How does a small helical protein cover a greasy patch while also satisfying the charged side chains around it? That is the problem posed by this site on a BTB domain-containing protein from grasses (Poaceae), where helices present methionine, leucine and valine alongside arginine, lysine and aspartate. Every structure and effect described here is computed, and none comes from a binding measurement.

The target sequence, possibly one domain of the protein: MWKDGQGADVTFSVGGQLFKAHRCLLAAWSLVFKAELLGPMKEKETHCIKIDDIDTQIFEALLHFIYTDSLIVDEHQKEGEIAKLQHLLVATDRYGLDRLNVMCESKLSECIDVETVATTLVLAEQHHCKDLKEACVEFMAPRNVLQAVMASDGFKHLVASCPLVMKELLDMVSRGG

The starting minibinder: SEREKAVELYKLGLRHMLPPSNHKFIEEIVELARRGDHRGLKRFVEELRRRGVRPETLEFVEHIFGLIVKLYQ

Folding the sequences together gives this model.
Amino acid sequence: MWKDGQGADVTFSVGGQLFKAHRCLLAAWSLVFKAELLGPMKEKETHCIKIDDIDTQIFEALLHFIYTDSLIVDEHQKEGEIAKLQHLLVATDRYGLDRLNVMCESKLSECIDVETVATTLVLAEQHHCKDLKEACVEFMAPRNVLQAVMASDGFKHLVASCPLVMKELLDMVSRGG
Amino acid sequence: SEREKAVELYKLGLRHMLPPSNHKFIEEIVELARRGDHRGLKRFVEELRRRGVRPETLEFVEHIFGLIVKLYQ
């Protein structure tokens, strides 16, 4: 079991929390981890690696997946589950965890809503998630839905980040959806 | 009506892309488009350029104009 730490040869410090892990397993799943963990002679001197760019809960989910091939679903916290999946989508792309990335994309496609679709669409465009992008655009095809999304705070971010998507959405309006 | 819903979405798009100081011109752009007044739009785009509106934003205005013109053909 991963959390027993038996045979662990590296420790990650994430948000002040420590995670013991196995370099060869992480490297087998991720070329990014391979480059970071199986480098030259400095490898012997690096025991604790600080991760500053990922939330603790997201990093825990990455490790859980690597060791168990399963994605944790928090049934008690349906609020914010979309936000967790969005953060996982970004993290899995960054670390080259392609199978988990596809799982996150699929799950996000299943829970599209007015409050989050603009943010999800930004991420889909930035991380080249074609199927997720198409699902978001299709969700917004009804004119009353698009109008509601365009009034949201997330839409301001979409316009600033992905102005060409704005043109795509309005072209869709002229074609009747 | 479906036409009016589409126009409201186009106006929202213009509001998002134009600087707030230029929001007062959105209704005029729409009216020019309803009439198919391409010459009027050309003059209006030059005025926005003089006001410092970025070229990519001007292209967006021209694109939306074309969409509204098609809607009223």
């Amino acid at each position: 079991m991963w959390k027993d730490g038996q045979g662990a040869d590296v420790t990650f410090s994430v948000g002040g929390q420590l995670f013991k892990a196995h370099r060869c397993l992480l490297a087998a799943w991720s070329l990014v981890f391979k480059a970071e963990l199986l480098g030259p002679m400095k490898e012997k001197e690096t025991h604790c690696i600080k991760i500053d760019d990922i939330d603790t809960q997201i990093f825990e989910a990455l490790l859980h997946f690597i060791y168990t091939d399963s994605l944790i679903v928090d049934e008690h916290q349906k609020e914010g589950e979309i936000a967790k999946l969005q953060h996982l989508l970004v993290a899995t792309d960054r670390y080259g965890l392609d199978r988990l990335n596809v799982m996150c994309e699929s799950k996000l496609s299943e829970c599209i809503d007015v409050e989050t679709v603009a943010t999800t669409l930004v991420l889909a465009e930035q991380h080249h998630c074609k199927d997720l992008k198409e699902a978001c655009v299709e969700f917004m095809a009804p004119r009353n839905v698009l109008q509601a999304v365009m009034a949201s705070d997330g839409f301001k971010h979409l316009v600033a980040s992905c102005p060409l998507v704005m043109k795509e959405l309005l072209d869709m309006v002229s074609r009747g959806g | 009506s479906e036409r009016e819903k589409a126009v409201e979405l186009y106006k929202l798009g213009l509001r998002h892309m134009l600087p707030p100081s230029n929001h007062k011109f959105i209704e005029e752009i729409v009216e020019l488009a309803r009439r198919g007044d391409h010459r009027g739009l050309k003059r209006f785009v030059e005025e926005l350029r003089r006001r410092g509106v970025r070229p990519e934003t001007l292209e967006f205005v021209e694109h939306i104009f074309g969409l509204i013109v098609k809607l009223y053909q």

The binder has 73 residues, so every number above that belongs to the target. From binder helix 1, Glu2 forms a salt bridge with Arg143, Leu9 lies against Leu146 and its neighbours, and Tyr10 meets Leu170. Leu12 touches Met150, whose backbone hydrogen-bonds with His16. From helix 4, Phe60 and Ile64 cover Leu170, while His63 hydrogen-bonds to Asp171. Each variant is made from the current lead, initially this design.

What does Glu2Asn/His16Gln/His63Asn do? Predicted binding is weaker, and the current lead stays. Asn2 lacks the charge that pairs with Arg143, Gln16 removes a ring from beside Phe155, Val159 and Met166, and Asn63 may be too short to reach Asp171. The variant cannot be placed reliably on the target, so these explanations are inferences.

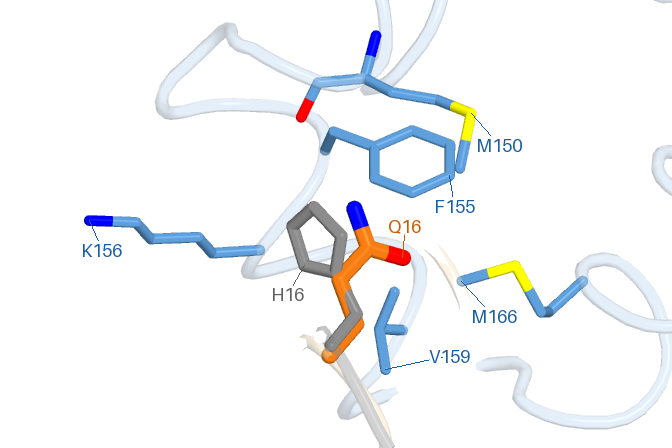
His16Gln overlaid on the current lead's pose near Met150 and Phe155, with the old side chain gray, the new one orange and target residues blue. The close-ups each come from a single predicted structure, whose polar contacts are dashed; a bond that most other predictions lack is treated as absent in the text.

How does the binder fare with Leu9Tyr/Leu12Tyr/Phe60Tyr? The modelled interaction gets weaker, and the set is dropped. Leu9 normally fits among Arg143, Leu146, Gln147 and Val173, while Leu12 and Phe60 rest on nonpolar side chains. No dependable structure emerges, but the tyrosines plausibly add bulk and hydroxyl groups where neither is easily accommodated.

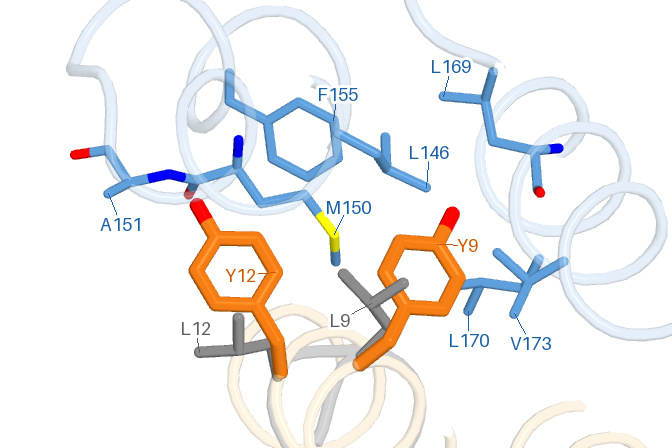
Leu9Tyr/Leu12Tyr superimposed on the current lead's pose, beside target Leu146, Met150 and Val173.

What follows from Lys5Asn/His16Phe/Phe60Tyr? This variant is predicted to bind more weakly and is set aside. Lys5 only grazes Arg143, so suspicion falls on the other two sites. Phenylalanine has no side-chain donor for the Met150 backbone, and Tyr60 brings a polar group toward Met166 and Leu170. With the binding geometry uncertain, either could be responsible.

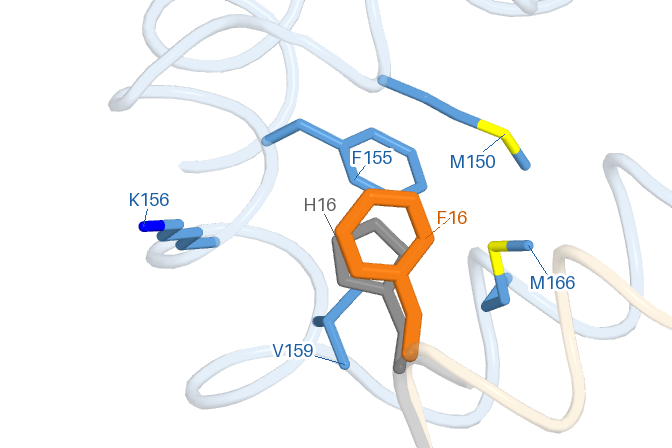
His16Phe among target Met150, Phe155, Val159 and Met166.

Does Tyr10Leu/Leu67Lys change the picture? Predicted binding is about the same, so the current lead is retained. Leu10 still touches Leu170 and Val173 but gives up tyrosine's hydrogen bond to the Ser174 backbone. Where Leu67 hardly reaches the target, Lys67 contacts Ser174 and forms a salt bridge with Asp171. Elsewhere, Ala6 settles against Arg143 and His16 loses Met166. The gains and losses may simply cancel.

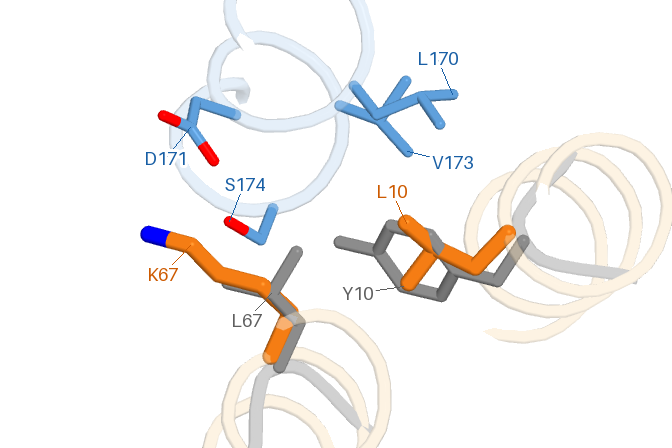
Tyr10Leu/Leu67Lys with target Leu170, Asp171, Val173 and Ser174.

What about Ala6Leu/Leu9Arg/Ile64Thr? The result is weaker predicted binding, and nothing is carried forward. Arg9 would put a positive charge beside Arg143, Thr64 offers Leu170 less nonpolar surface, and Leu6 enlarges a residue at the interface edge. Any of these could matter, and there is no trustworthy model of the complex to separate them.

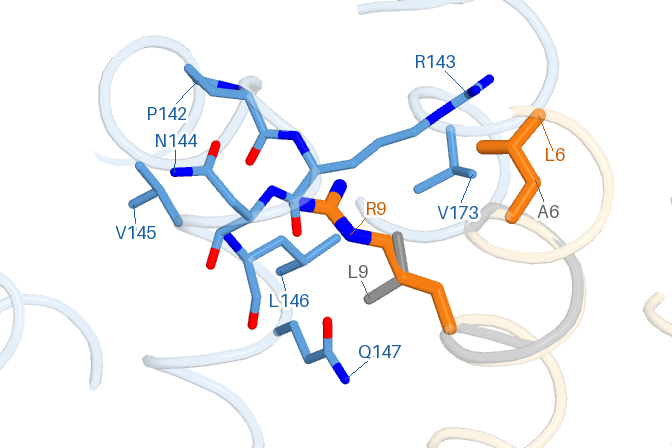
Ala6Leu/Leu9Arg laid onto the current lead's pose, near target Arg143, Leu146 and Val173.

Where does Arg43Glu/His63Asn/Leu67Glu rank? It falls below the current lead, with a weaker modelled interaction. Arg43, on helix 3, has no consistent target contact. His63, however, lies along Lys167 and bonds to Asp171, roles that asparagine may fill poorly, and Glu67 could repel that same aspartate. How this variant would dock remains unclear.

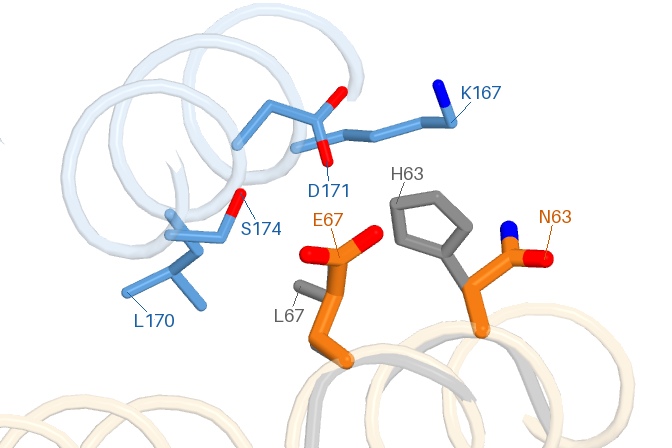
His63Asn/Leu67Glu overlaid on the current lead's pose, facing target Lys167 and Asp171.

What happens with Ala6Asp/His63Asn? Binding is again predicted to be weaker, and the pair is discarded. Ala6 just brushes Arg143 and Val173, so an aspartate there might meet either a complementary charge or a nonpolar surface; no reliable pose settles which. His63Asn now appears in three weaker variants, suggesting that the histidine's contacts matter, although it is never changed alone.

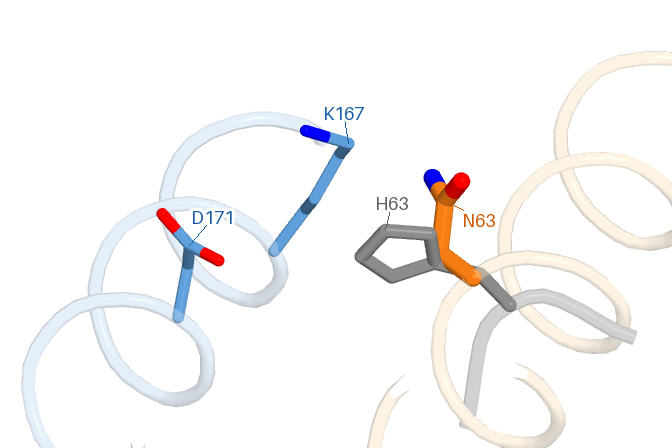
His63Asn beside target Lys167 and Asp171.

How does the site respond to Phe60Trp/Leu67Tyr? The modelled interaction weakens, leaving the current lead in place. Phe60 already lies against Met166 and Leu170, and a larger ring may hold helix 4 away from them. Tyr67 adds further bulk near Asp171 and Ser174. Crowding is only a likely reading, since the new contacts are unresolved.

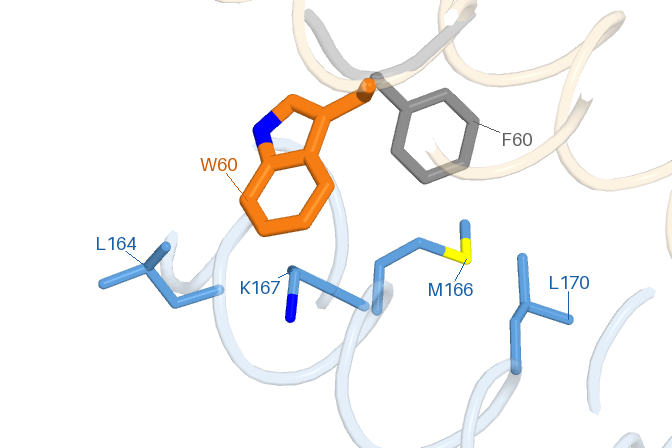
Phe60Trp superimposed on the current lead's pose, with target Met166, Lys167 and Leu170.

What is the effect of His16Val/His63Tyr? Predicted binding is weaker, so both histidines stay for now. Valine's side chain cannot hydrogen-bond to Met150 and may fall short of Phe155. Tyrosine can donate a hydrogen bond, but its longer reach may not suit Asp171. The variant finds no convincing orientation in which to check either idea.

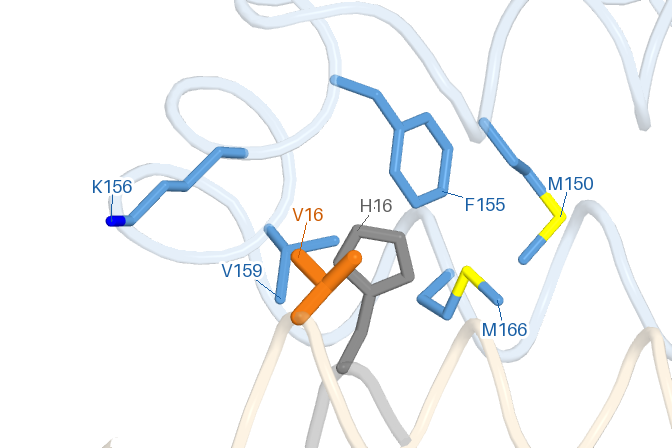
His16Val near target Met150, Phe155 and Val159.

And Glu2Trp/Leu9Ala/His16Leu? These give a weaker modelled interaction and are not kept. Although the resulting geometry is uncertain, each substitution takes something away: the charge facing Arg143, most of the side chain against Leu146, and the polar group that bonds to the Met150 backbone.

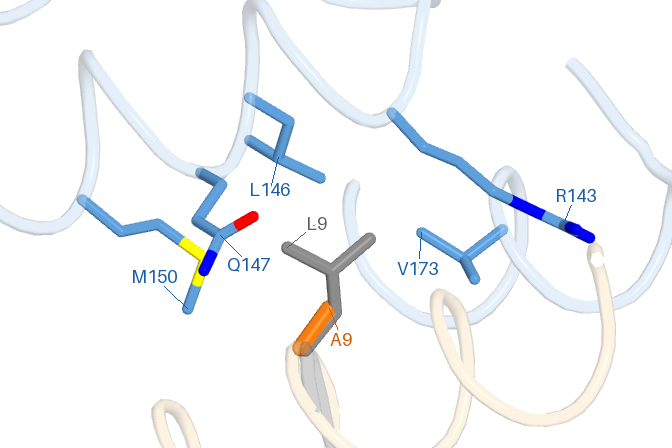
Leu9Ala laid onto the current lead's pose, among target Arg143, Leu146, Gln147 and Val173.

What comes of Leu12Gln/Gly13Val? Predicted binding is far stronger, and this variant becomes the current lead. Gly13 scarcely reaches the target, whereas Val13 presses against Met150 and Leu170. Gln12 keeps leucine's contact with Met150. Around them, His16 gains packing against Met150, Met17 against Val159 and Phe60 against Lys167, while Leu9 and Tyr10 leave Val173 and Tyr10 loses its bond to Ser174. Valine probably fills a nonpolar gap, and replacing glycine may steady the helix, though Gln12 could share the credit.

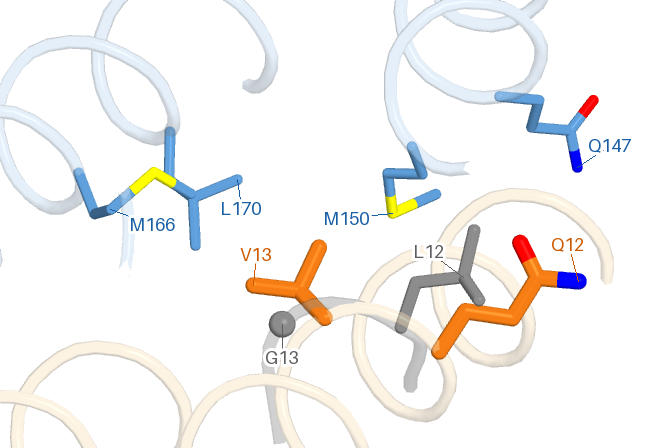
Leu12Gln/Gly13Val with target Gln147, Met150, Met166 and Leu170.

On that background, what does Gln12Glu/His16Gln/Phe60Val do? The modelled interaction gets much stronger, and all three substitutions join the current lead. Glu12 still touches Met150, and Gln16 preserves both the backbone hydrogen bond and the Phe155 contact. Val60 releases Leu170 but holds Met166 and Lys167. Meanwhile Val13 gains Met166, Glu56 meets Leu164, and Arg54, in a binder loop, hydrogen-bonds to the Ala160 backbone; Leu9 loses Gln147.

A smaller residue at position 60 may let helix 4 and the loop sit closer, but no variant isolates this effect. His16Gln also occurs in the first, weaker variant, which shows why a group's outcome cannot be assigned to each member.

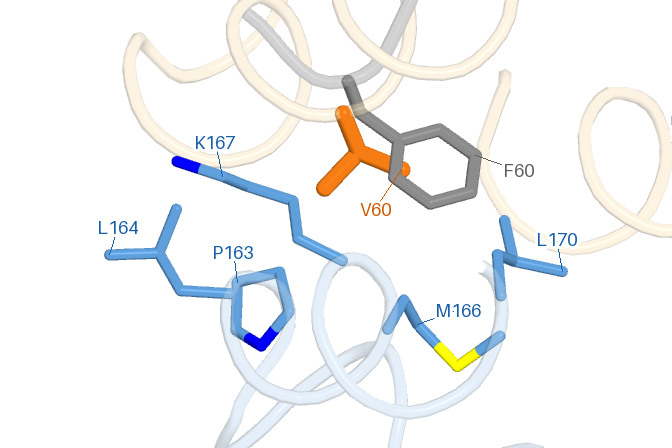
Phe60Val beside target Leu164, Met166, Lys167 and Leu170.

How does Tyr10Val/Val60Tyr compare? Predicted binding is far weaker, and the current lead stands. Val10 may not reach Leu170 as tyrosine does, while Tyr60 returns a large ring to the space by Met166 and Lys167. The complex is too uncertain to inspect, but the result fits the earlier variants with tyrosine or tryptophan at position 60.

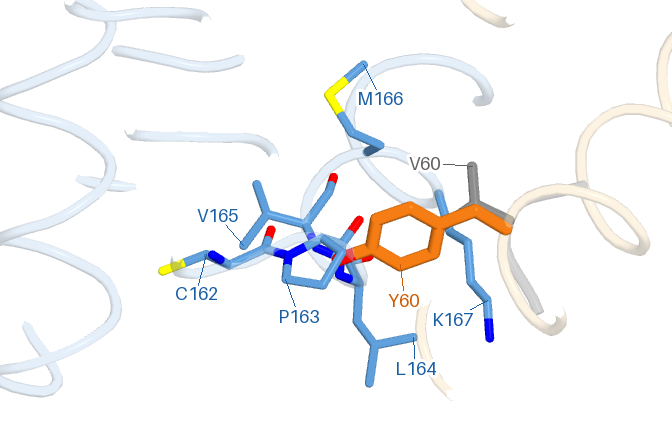
Val60Tyr overlaid on the current lead's pose, near target Pro163, Met166 and Lys167.

What should be expected of Val13Thr/Val60Thr/Ile64Trp? The modelled interaction becomes much weaker, and the set is rejected. Threonine resembles valine in shape but swaps a methyl for a hydroxyl, which is probably costly to bury against Met166. Trp64 could also crowd Leu170. Without a credible bound structure, polarity and size both remain candidates.

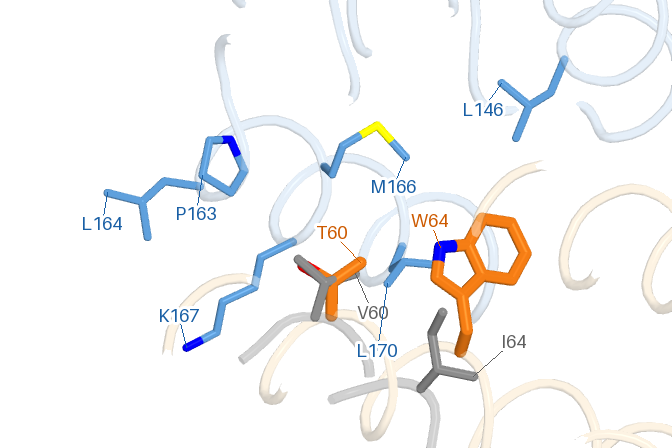
Val60Thr/Ile64Trp facing target Met166, Lys167 and Leu170.

Does Ala6Ser/Gln16His/Phe44Val make a difference? Predicted binding is essentially unchanged, and the current lead is kept. Ser6 turns a marginal contact with Arg143 into a hydrogen bond. His16 bonds to the Met150 backbone and touches Phe155 as glutamine does, adding some packing against Met150. Position 44, on helix 3, has no lasting target contact with either side chain. The contacts do not explain why these additions bring no net gain.

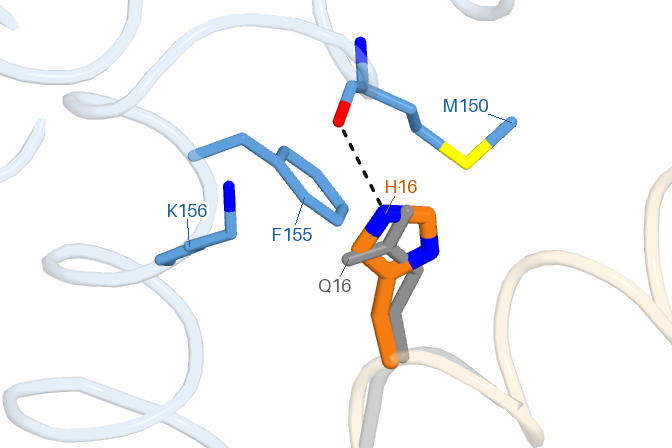
Gln16His with target Met150, Phe155 and Lys156.

The best design overall carries Leu12Glu/Gly13Val/His16Gln/Phe60Val, and its predicted binding is far stronger than that of the start, with a confidently modelled interface.

Its sequence: SEREKAVELYKEVLRQMLPPSNHKFIEEIVELARRGDHRGLKRFVEELRRRGVRPETLEVVEHIFGLIVKLYQ

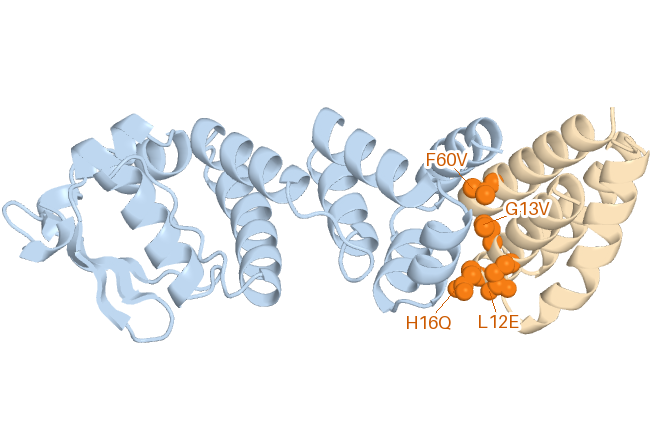
The final complex, with the target pale blue, the binder pale orange and side chains that differ from the start as orange spheres.

What, then, does this target want? The predictions favor a nonpolar centre of modestly sized binder side chains: Leu9 against Leu146, and Val13, Met17, Val60 and Ile64 over the surface formed by Val159, Met166 and Leu170. Tyr10 and Leu67 also border Leu170, and position 12 reaches Met150 as leucine, glutamine or glutamate. Position 16 does best with glutamine or histidine, able to bond to the Met150 backbone. Around the rim, the favored design pairs Glu2 with Arg143, Arg54 with the Ala160 backbone, Glu59 with Lys167 and His63 with Asp171, while Glu56 rests on Pro163 and Leu164.

Because substitutions always come in groups here, the cautions are provisional. The predictions argue against leaving glycine at position 13, putting aromatic bulk at 60 or 64, introducing threonine into the nonpolar centre, making position 16 nonpolar, and replacing Leu9 or His63.